# A nanobody interface with a gammaproteobacterial toxin

The target is a toxin from a Gammaproteobacteria bacterium.

Target sequence: MPSYRLSPEAKKELLTIHAHTQYKWGIQQAQKYIDALEKKCEQLARSPHIGRERPEIKTGYRSITEGKHVIFYRVGDSGIEILRVLHGRMDIEHRMEQL

Starting nanobody sequence: DVQLVESGGGLVQAGGSLGLSCAASGTLFNIIGMGWYRQAPGKQREMVATSLLGKFPDYADSAKGRFTISRDNAKNTVYLQMNSLKPEDTAVYYCNYEEAIGIGYYENYWGQGTQVTVSS

A model of the two together, with the target as the first chain:
């Protein structure tokens, strides 16, 4: 069974995304957006190669966009690890160095 | 005041199944996490399964493929279906709810625990 695991950083980022979306657009939109992010993570676990390789950040890292956010992940032996979920307008290279 | 009530524990033979449930009494407004933890005698409490924002299930390696976390949002109830049980799954199982009570402030609620015993 293909699976994914969230890093501690990705968990915190998802909580922030949910809280911000809820504040600006209400709980129904927050739930819908979080569901879309989860469904993308499930898709990545089934098909890990659909994301773009990101060797400029680190060998083995990949990313894929969902909505306004970019999901960064890597493929491990027993599934994928979701590393970060960052807004697409952020300085991604600086943020990823803080892993 | 919030109380968590676990149920479904008991004695089962290896290879068997148990379903645990945990219901919250009282009012929780912003539940961000729900989960199951276990503690065997002389060991540290360990995560078994968690759910973030009602999504994103995460499982300990020992539980993957055998255990399933699920929930009923309308009743603030979280479930753990445990299949293919092994003697090493013997432990007291605790449910945990995490509530956001402010920006960067979280409250954790724990149940009293329910014993699961898996015999050879």
């Amino acid at each position: 069974m293909p699976s994914y695991r969230l890093s501690p950083e990705a968990k915190k980022e998802l909580l922030t995304i949910h809280a911000h979306t809820q504040y600006k657009w209400g709980i129904q939109q927050a739930q819908k957006y979080i569901d879309a992010l989860e469904k993308k993570c499930e898709q990545l676990a089934r098909s890990p190669h659909i994301g773009r390789e990101r060797p400029e950040i680190k060998t083995g890292y990949r990313s894929i966009t969902e909505g306004k956010h970019v999901i960064f992940y890597r493929v491990g032996d027993s599934g994928i690890e979701i590393l970060r979920v960052l807004h697409g307008r952020m300085d991604i290279e600086h943020r990823m160095e803080q892993l | 005041d919030v109380q968590l009530v676990e149920s479904g524990g008991g004695l089962v033979q290896a290879g068997g199944s148990l379903g645990l449930s945990c219901a919250a009494s009282g009012t929780l407004f912003n539940i961000i996490g729900m989960g199951w933890y276990r503690q065997a005698p002389g060991k540290q409490r360990e995560m078994v399964a968690t759910s973030l924002l009602g999504k994103f299930p995460d499982y300990a390696d020992s539980a993957k493929g055998r255990f399933t976390i699920s929930r009923d949002n309308a009743k603030n109830t979280v479930y753990l279906q445990m299949n293919s049980l092994k003697p090493e799954d013997t432990a007291v199982y605790y449910c945990n709810y995490e509530e956001a009570i402010g920006i960067g402030y979280y409250e954790n609620y724990w149940g009293q625990g329910t014993q699961v015993t898996v015999s050879s």

All structures and binding outcomes described here are computed predictions, and none has been measured.

## The binder around target L15

The first mutant combines I32V in CDR1 with P57Y in CDR2 (numbering is sequential along each chain, not an antibody scheme). Binder I32 rests against target L15, while P57 only grazes target Y4 and E38. Predicted affinity increases, and both changes enter the parent sequence, the best design so far. V32 keeps the L15 contact and Y57 merely brushes Y4. Elsewhere, binder L53, K55 and Y106 reach target L14, I34 and L15, respectively, so better hydrophobic packing may outweigh the loss of some polar contacts.

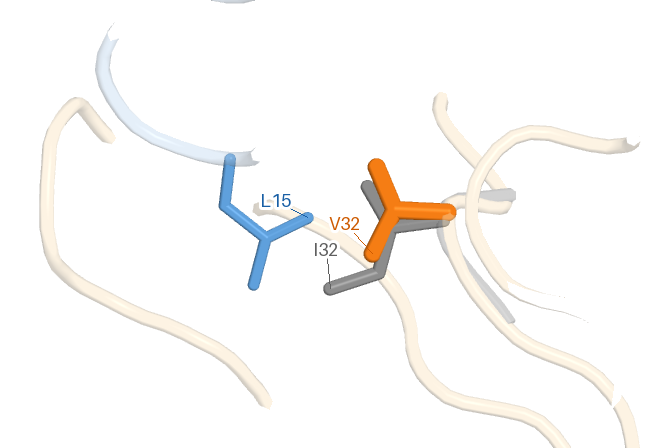
I32V beside target L15, with the old side chain in gray, the new one in orange and target residues in blue. Here and below, any dashes link polar atoms that lie close in one sampled model; the text counts only contacts that most of the models share.

The next mutant pairs V32I, beside target L15, with Y59S, at a residue whose backbone hydrogen-bonds to target R5. The pair is computed to be strongly unfavorable, and no reliable binding arrangement emerges. Since the starting design accommodates I32, suspicion falls mainly on Y59S.

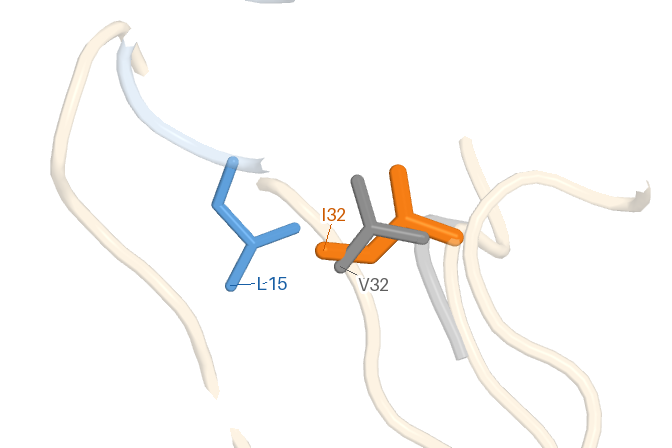
V32I and target L15.

L52Y, I103Q and Y106F are made together. Binder L52 lies against target K11 and L15, I103 skims target A19, and Y106 contacts L15. The modelled interaction gets much weaker, leaving the binder's placement uncertain. A tyrosine may be too bulky at position 52, but the changes cannot be separated.

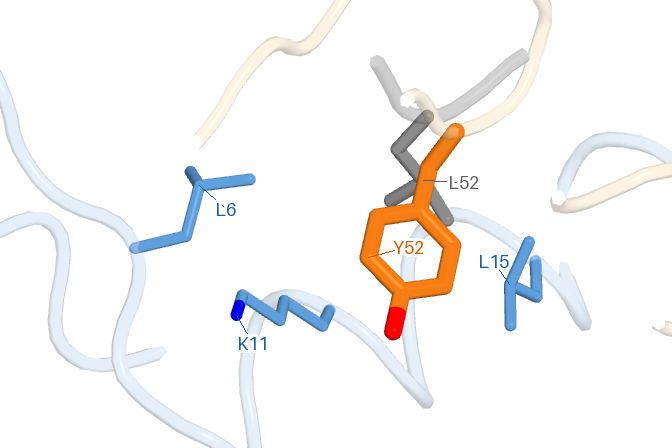
L52Y with target L6, K11 and L15.

## CDR2 across the target's strand and helices

D58F and Y59R replace two binder residues that engage target R5, the first by a salt bridge and the second through its backbone. Predicted affinity decreases. F58 spreads over target Y4, R5 and L6 but cannot pair with a charge, and R59 makes no lasting contact. The mutant also removes a negative charge and adds a positive one near R5, which probably suits that arginine poorly.

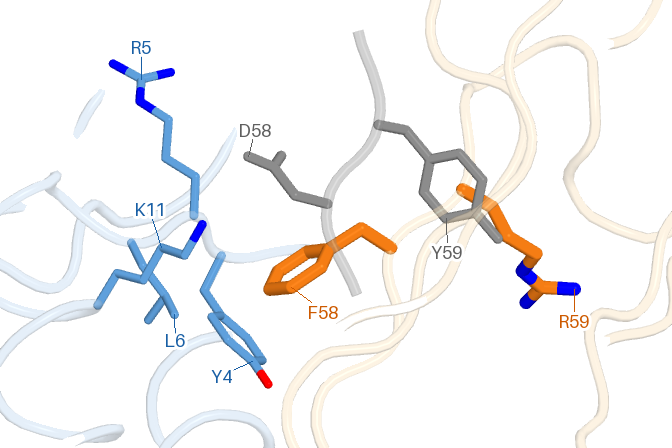
D58F and Y59R with target Y4, R5, L6 and K11.

Another mutant carries L53Q, F56M and Y57L. Binder L53 sits against target L14, L15, H18 and I34; F56 contacts target Y4, L6, L14, L37 and E38; and Y57 lightly touches Y4. This combination is computed to be highly unfavorable, with no dependable docking geometry. Making position 53 polar while removing the ring at 56 plausibly undermines the hydrophobic center of the interface.

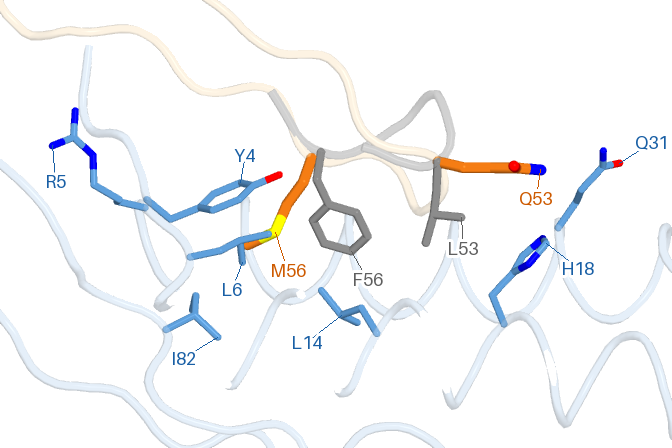
F56M and L53Q, overlaid on the parent's pose, with target Y4, R5, L6, L14, H18, Q31 and I82.

L52F and L53N alter the neighboring binder leucines, which share target L15 and between them also cover K11, L14, H18 and I34. Predicted affinity falls sharply, and the complex is no longer modelled with confidence. Crowding at 52, a short polar amide against a largely nonpolar surface at 53, or both could be responsible.

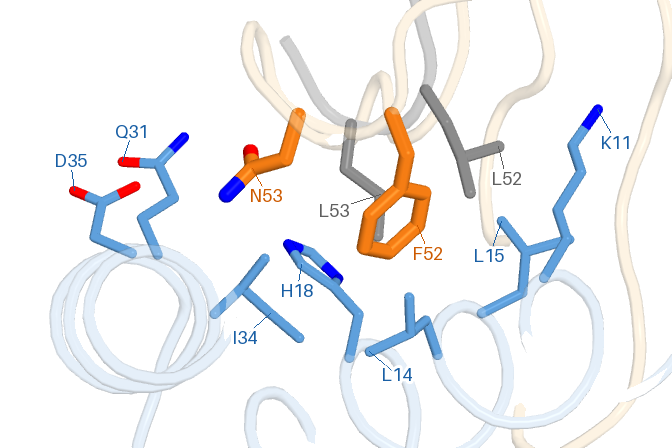
L52F and L53N with target K11, L14, L15, H18, Q31, I34 and D35.

F56L is combined with E98V and G104D in CDR3. Of the original residues, only F56 contacts the target consistently, between its strand and helices. The modelled interaction gets weaker. L56 touches target L14, I34 and E38 but misses Y4, L6 and L37, and V98 makes no stable contact. D104 gains hydrogen bonds to target T16 and H20, apparently too little to offset the smaller reach of leucine.

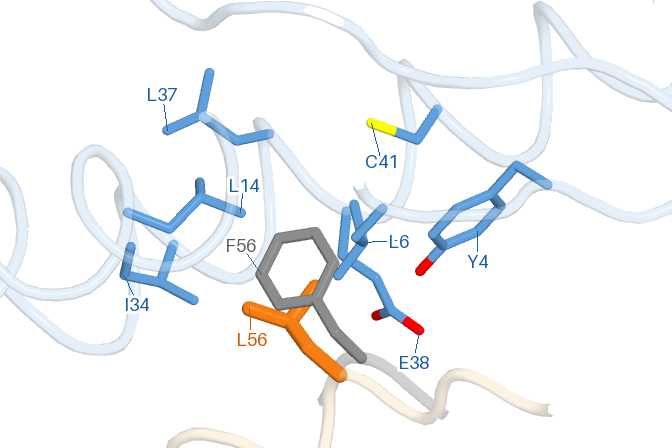
F56L with target Y4, L6, L14, I34, L37, E38 and C41.

The following mutant introduces L53F, against target L14, L15, H18 and I34, and Y57H, at the fringe of target Y4. Predicted affinity is essentially unchanged, and the parent sequence is retained. F53 keeps the leucine's side-chain partners, and H57 remains peripheral. Position 53 thus seems to tolerate a larger hydrophobic group without evident benefit.

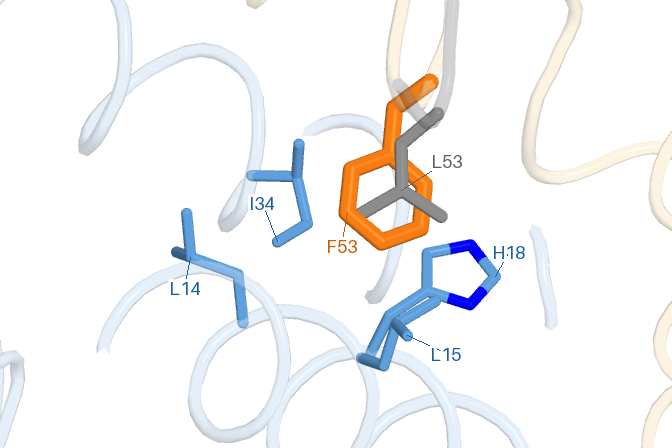
L53F with target L14, L15, H18 and I34.

## CDR1, CDR3 and the hydrophobic center

N30Q in CDR1 and A100R in CDR3 lengthen two side chains that have no persistent target contact. The modelled interaction gets much stronger, and both changes join the parent sequence. Q30 hydrogen-bonds to target Q22. R100 hydrogen-bonds to target H18 and the backbone of L15, and lies against A19, while the backbone of binder L53 gains a hydrogen bond to target Q31. Long polar side chains appear to bridge gaps at the rim of the interface, though their separate contributions are unknown.

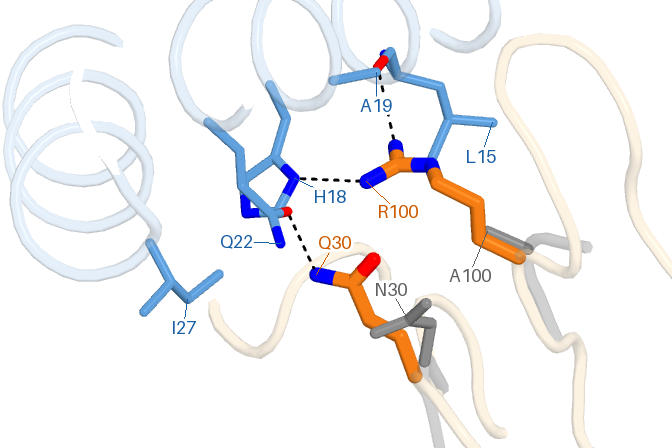
A100R and N30Q with target L15, H18, A19, Q22 and I27.

F56I and D58W come next. Binder F56 now contacts target Y4, L6, L14, I34 and E38, and D58 pairs with target R5. Predicted affinity decreases greatly. I56 retains only I34 and E38, while W58 lies against R5 and L6 without a salt bridge, and binder Y59 loses its backbone hydrogen bond. The short, branched isoleucine probably underfills the space that the ring occupies.

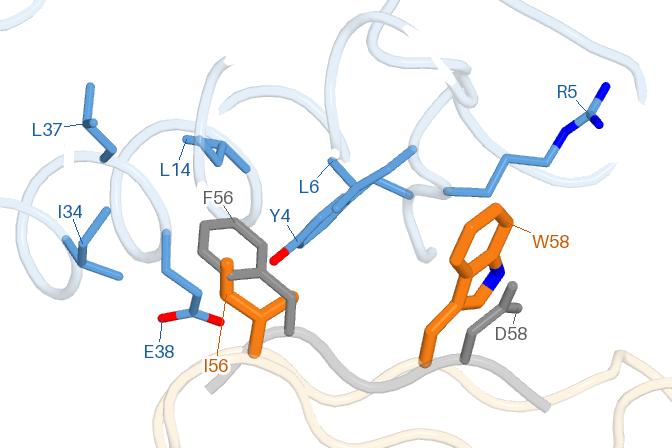
F56I and D58W with target Y4, R5, L6, L14, I34, L37 and E38.

L53Y, F56Y and Y106F affect both binder residues that meet target L14 and I34, along with a CDR3 residue on target L15. Together they are computed to be very unfavorable, and the binder finds no well-defined position. Because phenylalanine is tolerated at both 53 and 56, burying new hydroxyl groups is a plausible cost, although Y106F may contribute.

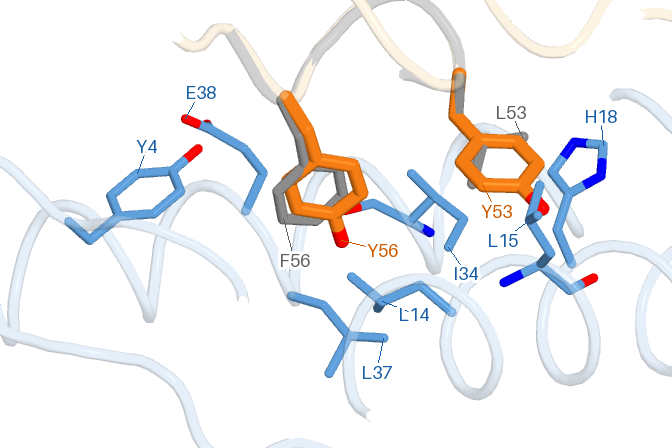
F56Y and L53Y, overlaid on the parent's pose, with target Y4, L14, L15, H18, I34, L37 and E38.

In the mutant with F56M and D58T, the residues replaced are again the ring between target L6 and I34 and the partner of target R5. The modelled interaction weakens markedly. M56 reaches the same target residues as phenylalanine, but T58 touches R5 without a salt bridge, and binder Y59 loses its hydrogen bond. Poorer pairing with the target strand may be to blame, or a flexible methionine may fit less snugly than a rigid ring.

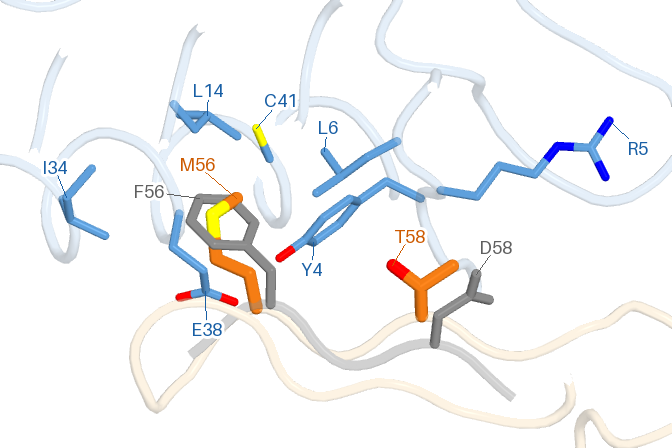
F56M and D58T with target Y4, R5, L6, L14, I34, E38 and C41.

L52Y and Y59S bring together changes at the binder's contact with target K11 and L15 and at its backbone link to target R5. Predicted affinity drops steeply, with no trustworthy model of the complex. Each change has already appeared in a mutant with this result, so either could be responsible.

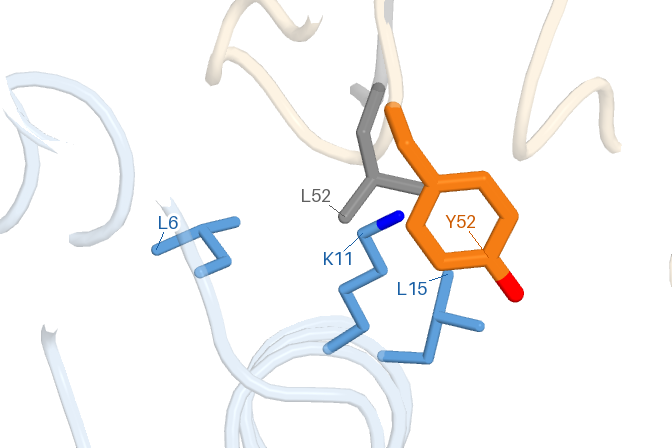
L52Y, overlaid on the parent's pose, with target L6, K11 and L15.

F56Y and Y59F add a hydroxyl to the ring facing target L14 and I34 and remove one from the residue bonded to target R5. The exchange is computed to be strongly unfavorable. Y56 keeps target Y4, L6 and E38 but loses L14 and I34, suggesting that its hydroxyl is poorly accommodated. F59 only skims R5, so the side chain at 59 may help position the backbone for hydrogen bonding.

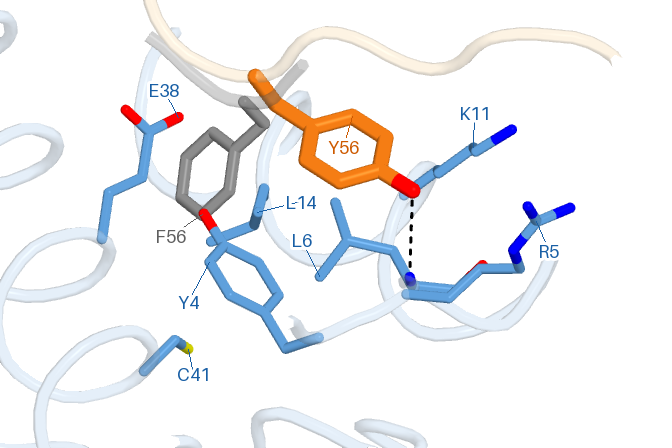
F56Y with target Y4, R5, L6, K11, L14, E38 and C41.

## The flanks of binder F56 and the CDR3 rim

K55S and Y57T shrink the residues on either side of F56. Binder K55 lies against target D35 and E38, and Y57 has only a glancing contact with target Y4. Predicted affinity increases, and the parent sequence takes both changes. S55 hydrogen-bonds to D35, T57 forms a backbone hydrogen bond to Y4, and F56 reaches target C41. Smaller neighbors may let the ring settle deeper, evidently compensating for the lost salt bridges and hydrogen bond from binder D58, D61 and Y59 to target R5.

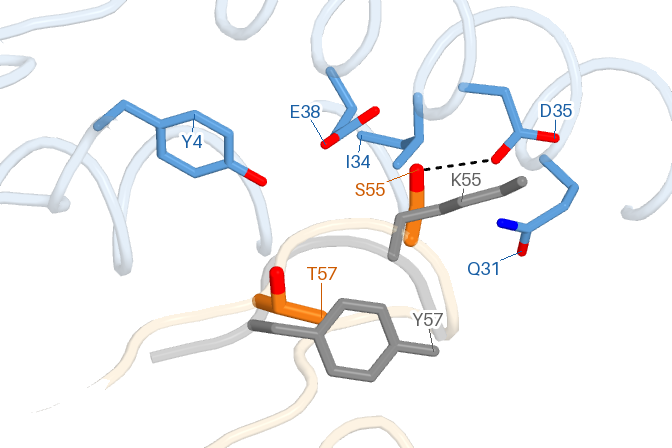
K55S and Y57T with target Y4, Q31, I34, D35 and E38.

Q30Y and F56K replace the hydrogen-bond partner of target Q22 and the ring that now contacts target Y4, L6, L14, I34, L37, E38 and C41. The modelled interaction gets far weaker, and no convincing bound arrangement remains. Placing a charge in this mostly hydrophobic pocket is the likelier cause, even with E38 nearby.

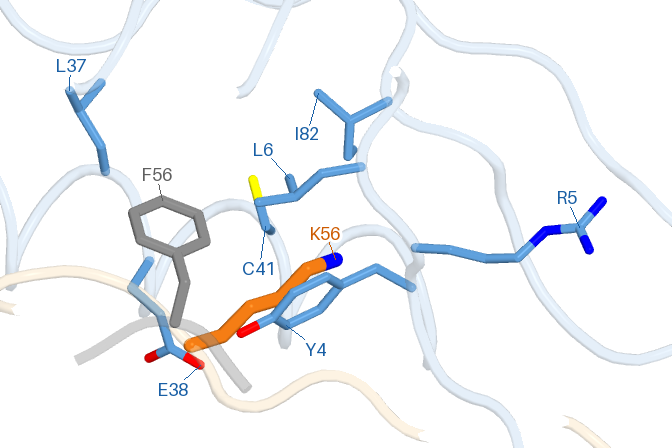
F56K, overlaid on the parent's pose, with target Y4, R5, L6, L37, E38, C41 and I82.

I31V, I103Y and E107K all change binder residues that lack a consistent target contact in the parent sequence. The set is computed to be favorable, and all three are carried forward. Y103 lies against target A19 and H20, whereas V31 and K107 remain unengaged. Binder D58 and Y59 recover their bonds to target R5, and D58 also hydrogen-bonds to the backbone of target L6. The tyrosine's added coverage is the most direct explanation, but indirect effects of the other changes are possible.

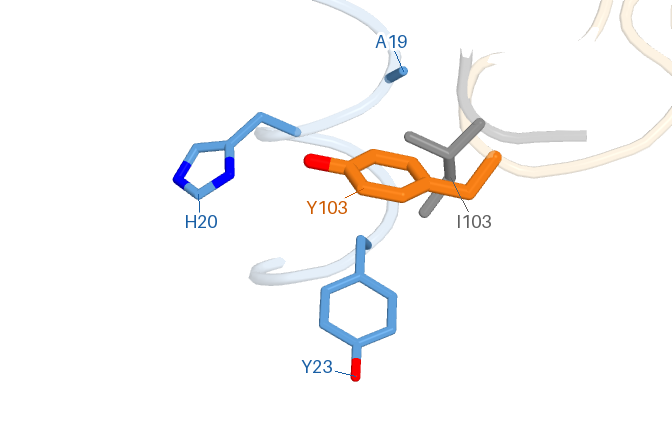
I103Y with target A19, H20 and Y23.

S55N and Y59E modify the serine bonded to target D35 and the tyrosine whose backbone meets target R5. Predicted affinity decreases. N55 preserves the serine's contacts, but E59 makes no steady contact despite the nearby arginine, and binder D58 loses its bonds to R5 and L6. The losses cluster along the target strand, pointing tentatively to Y59E.

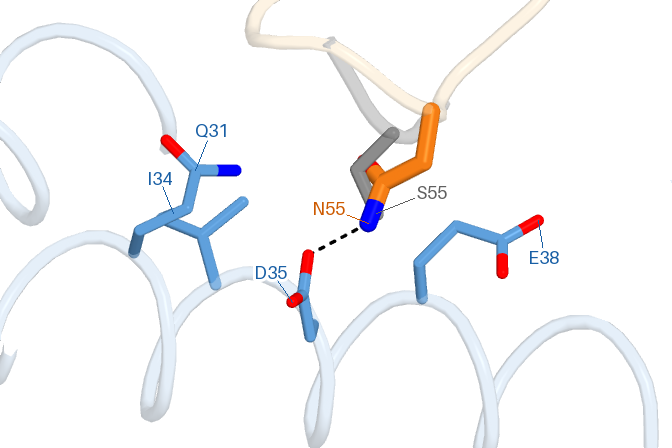
S55N with target Q31, I34, D35 and E38.

S55R and Y106F change the binder residue next to target D35 and E38 and the CDR3 tyrosine on target L15. The modelled interaction gets much weaker. R55 forms salt bridges with both acids and F106 keeps L15, yet binder F56 loses target C41, and T57 and D58 lose their hydrogen bonds to target Y4 and L6. A long side chain at 55 may displace the loop, although an effect of Y106F cannot be excluded.

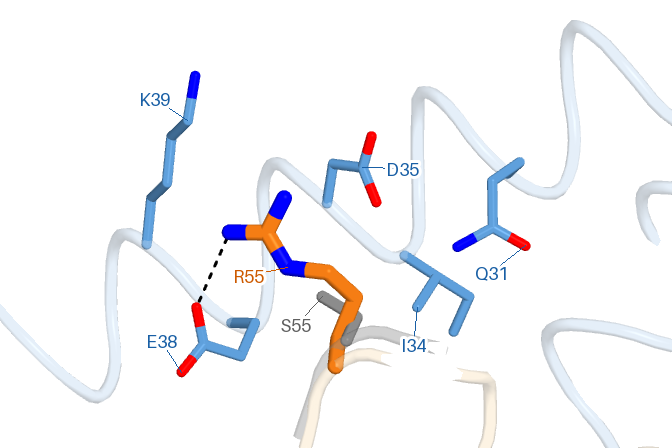
S55R with target Q31, I34, D35, E38 and K39.

## What the target wants from a binder

The best design carries N30Q, I31V, I32V, K55S, P57T, A100R, I103Y and E107K. Its interface is modelled with confidence, and its predicted affinity is far higher than that of the starting nanobody.

Best nanobody sequence: DVQLVESGGGLVQAGGSLGLSCAASGTLFQVVGMGWYRQAPGKQREMVATSLLGSFTDYADSAKGRFTISRDNAKNTVYLQMNSLKPEDTAVYYCNYEERIGYGYYKNYWGQGTQVTVSS

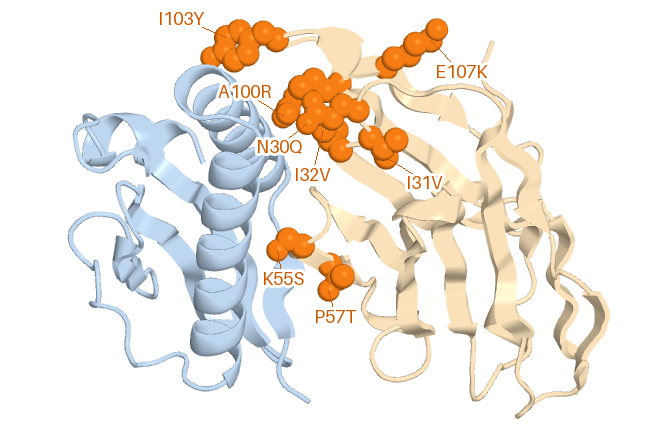
The whole complex, with the target in pale blue, the binder in pale orange and side chains that differ from the start as orange spheres.

The predictions favor a hydrophobic center in CDR2, with the caveat that every mutant combines changes. Binder F56 fills the pocket around target Y4, L6, L14, I34, L37 and C41, and every mutant replacing it has lower predicted affinity. Position 52 favors leucine over aromatic residues, while 53 accepts leucine or phenylalanine. Binder V32 and Y106 complete the cover over target L15.

Beside this center, the predictions favor compact polar residues: binder S55 toward target D35, and T57 with its backbone against target Y4. Binder D58 and Y59 are best retained along the target strand, where framework D61 also pairs with R5. At the helical rim, longer side chains are preferred, with binder Q30 reaching target Q22, R100 reaching H18, and Y103 covering A19 and H20.

The changes to avoid, on these predictions, are polar or charged groups at binder positions 53 and 56, extra bulk at 52, replacement of D58 or Y59, and possibly Y106F. New salt bridges at 55 appear to be a poor trade when the pocket fit and the hydrogen bonds to the target strand are lost with them.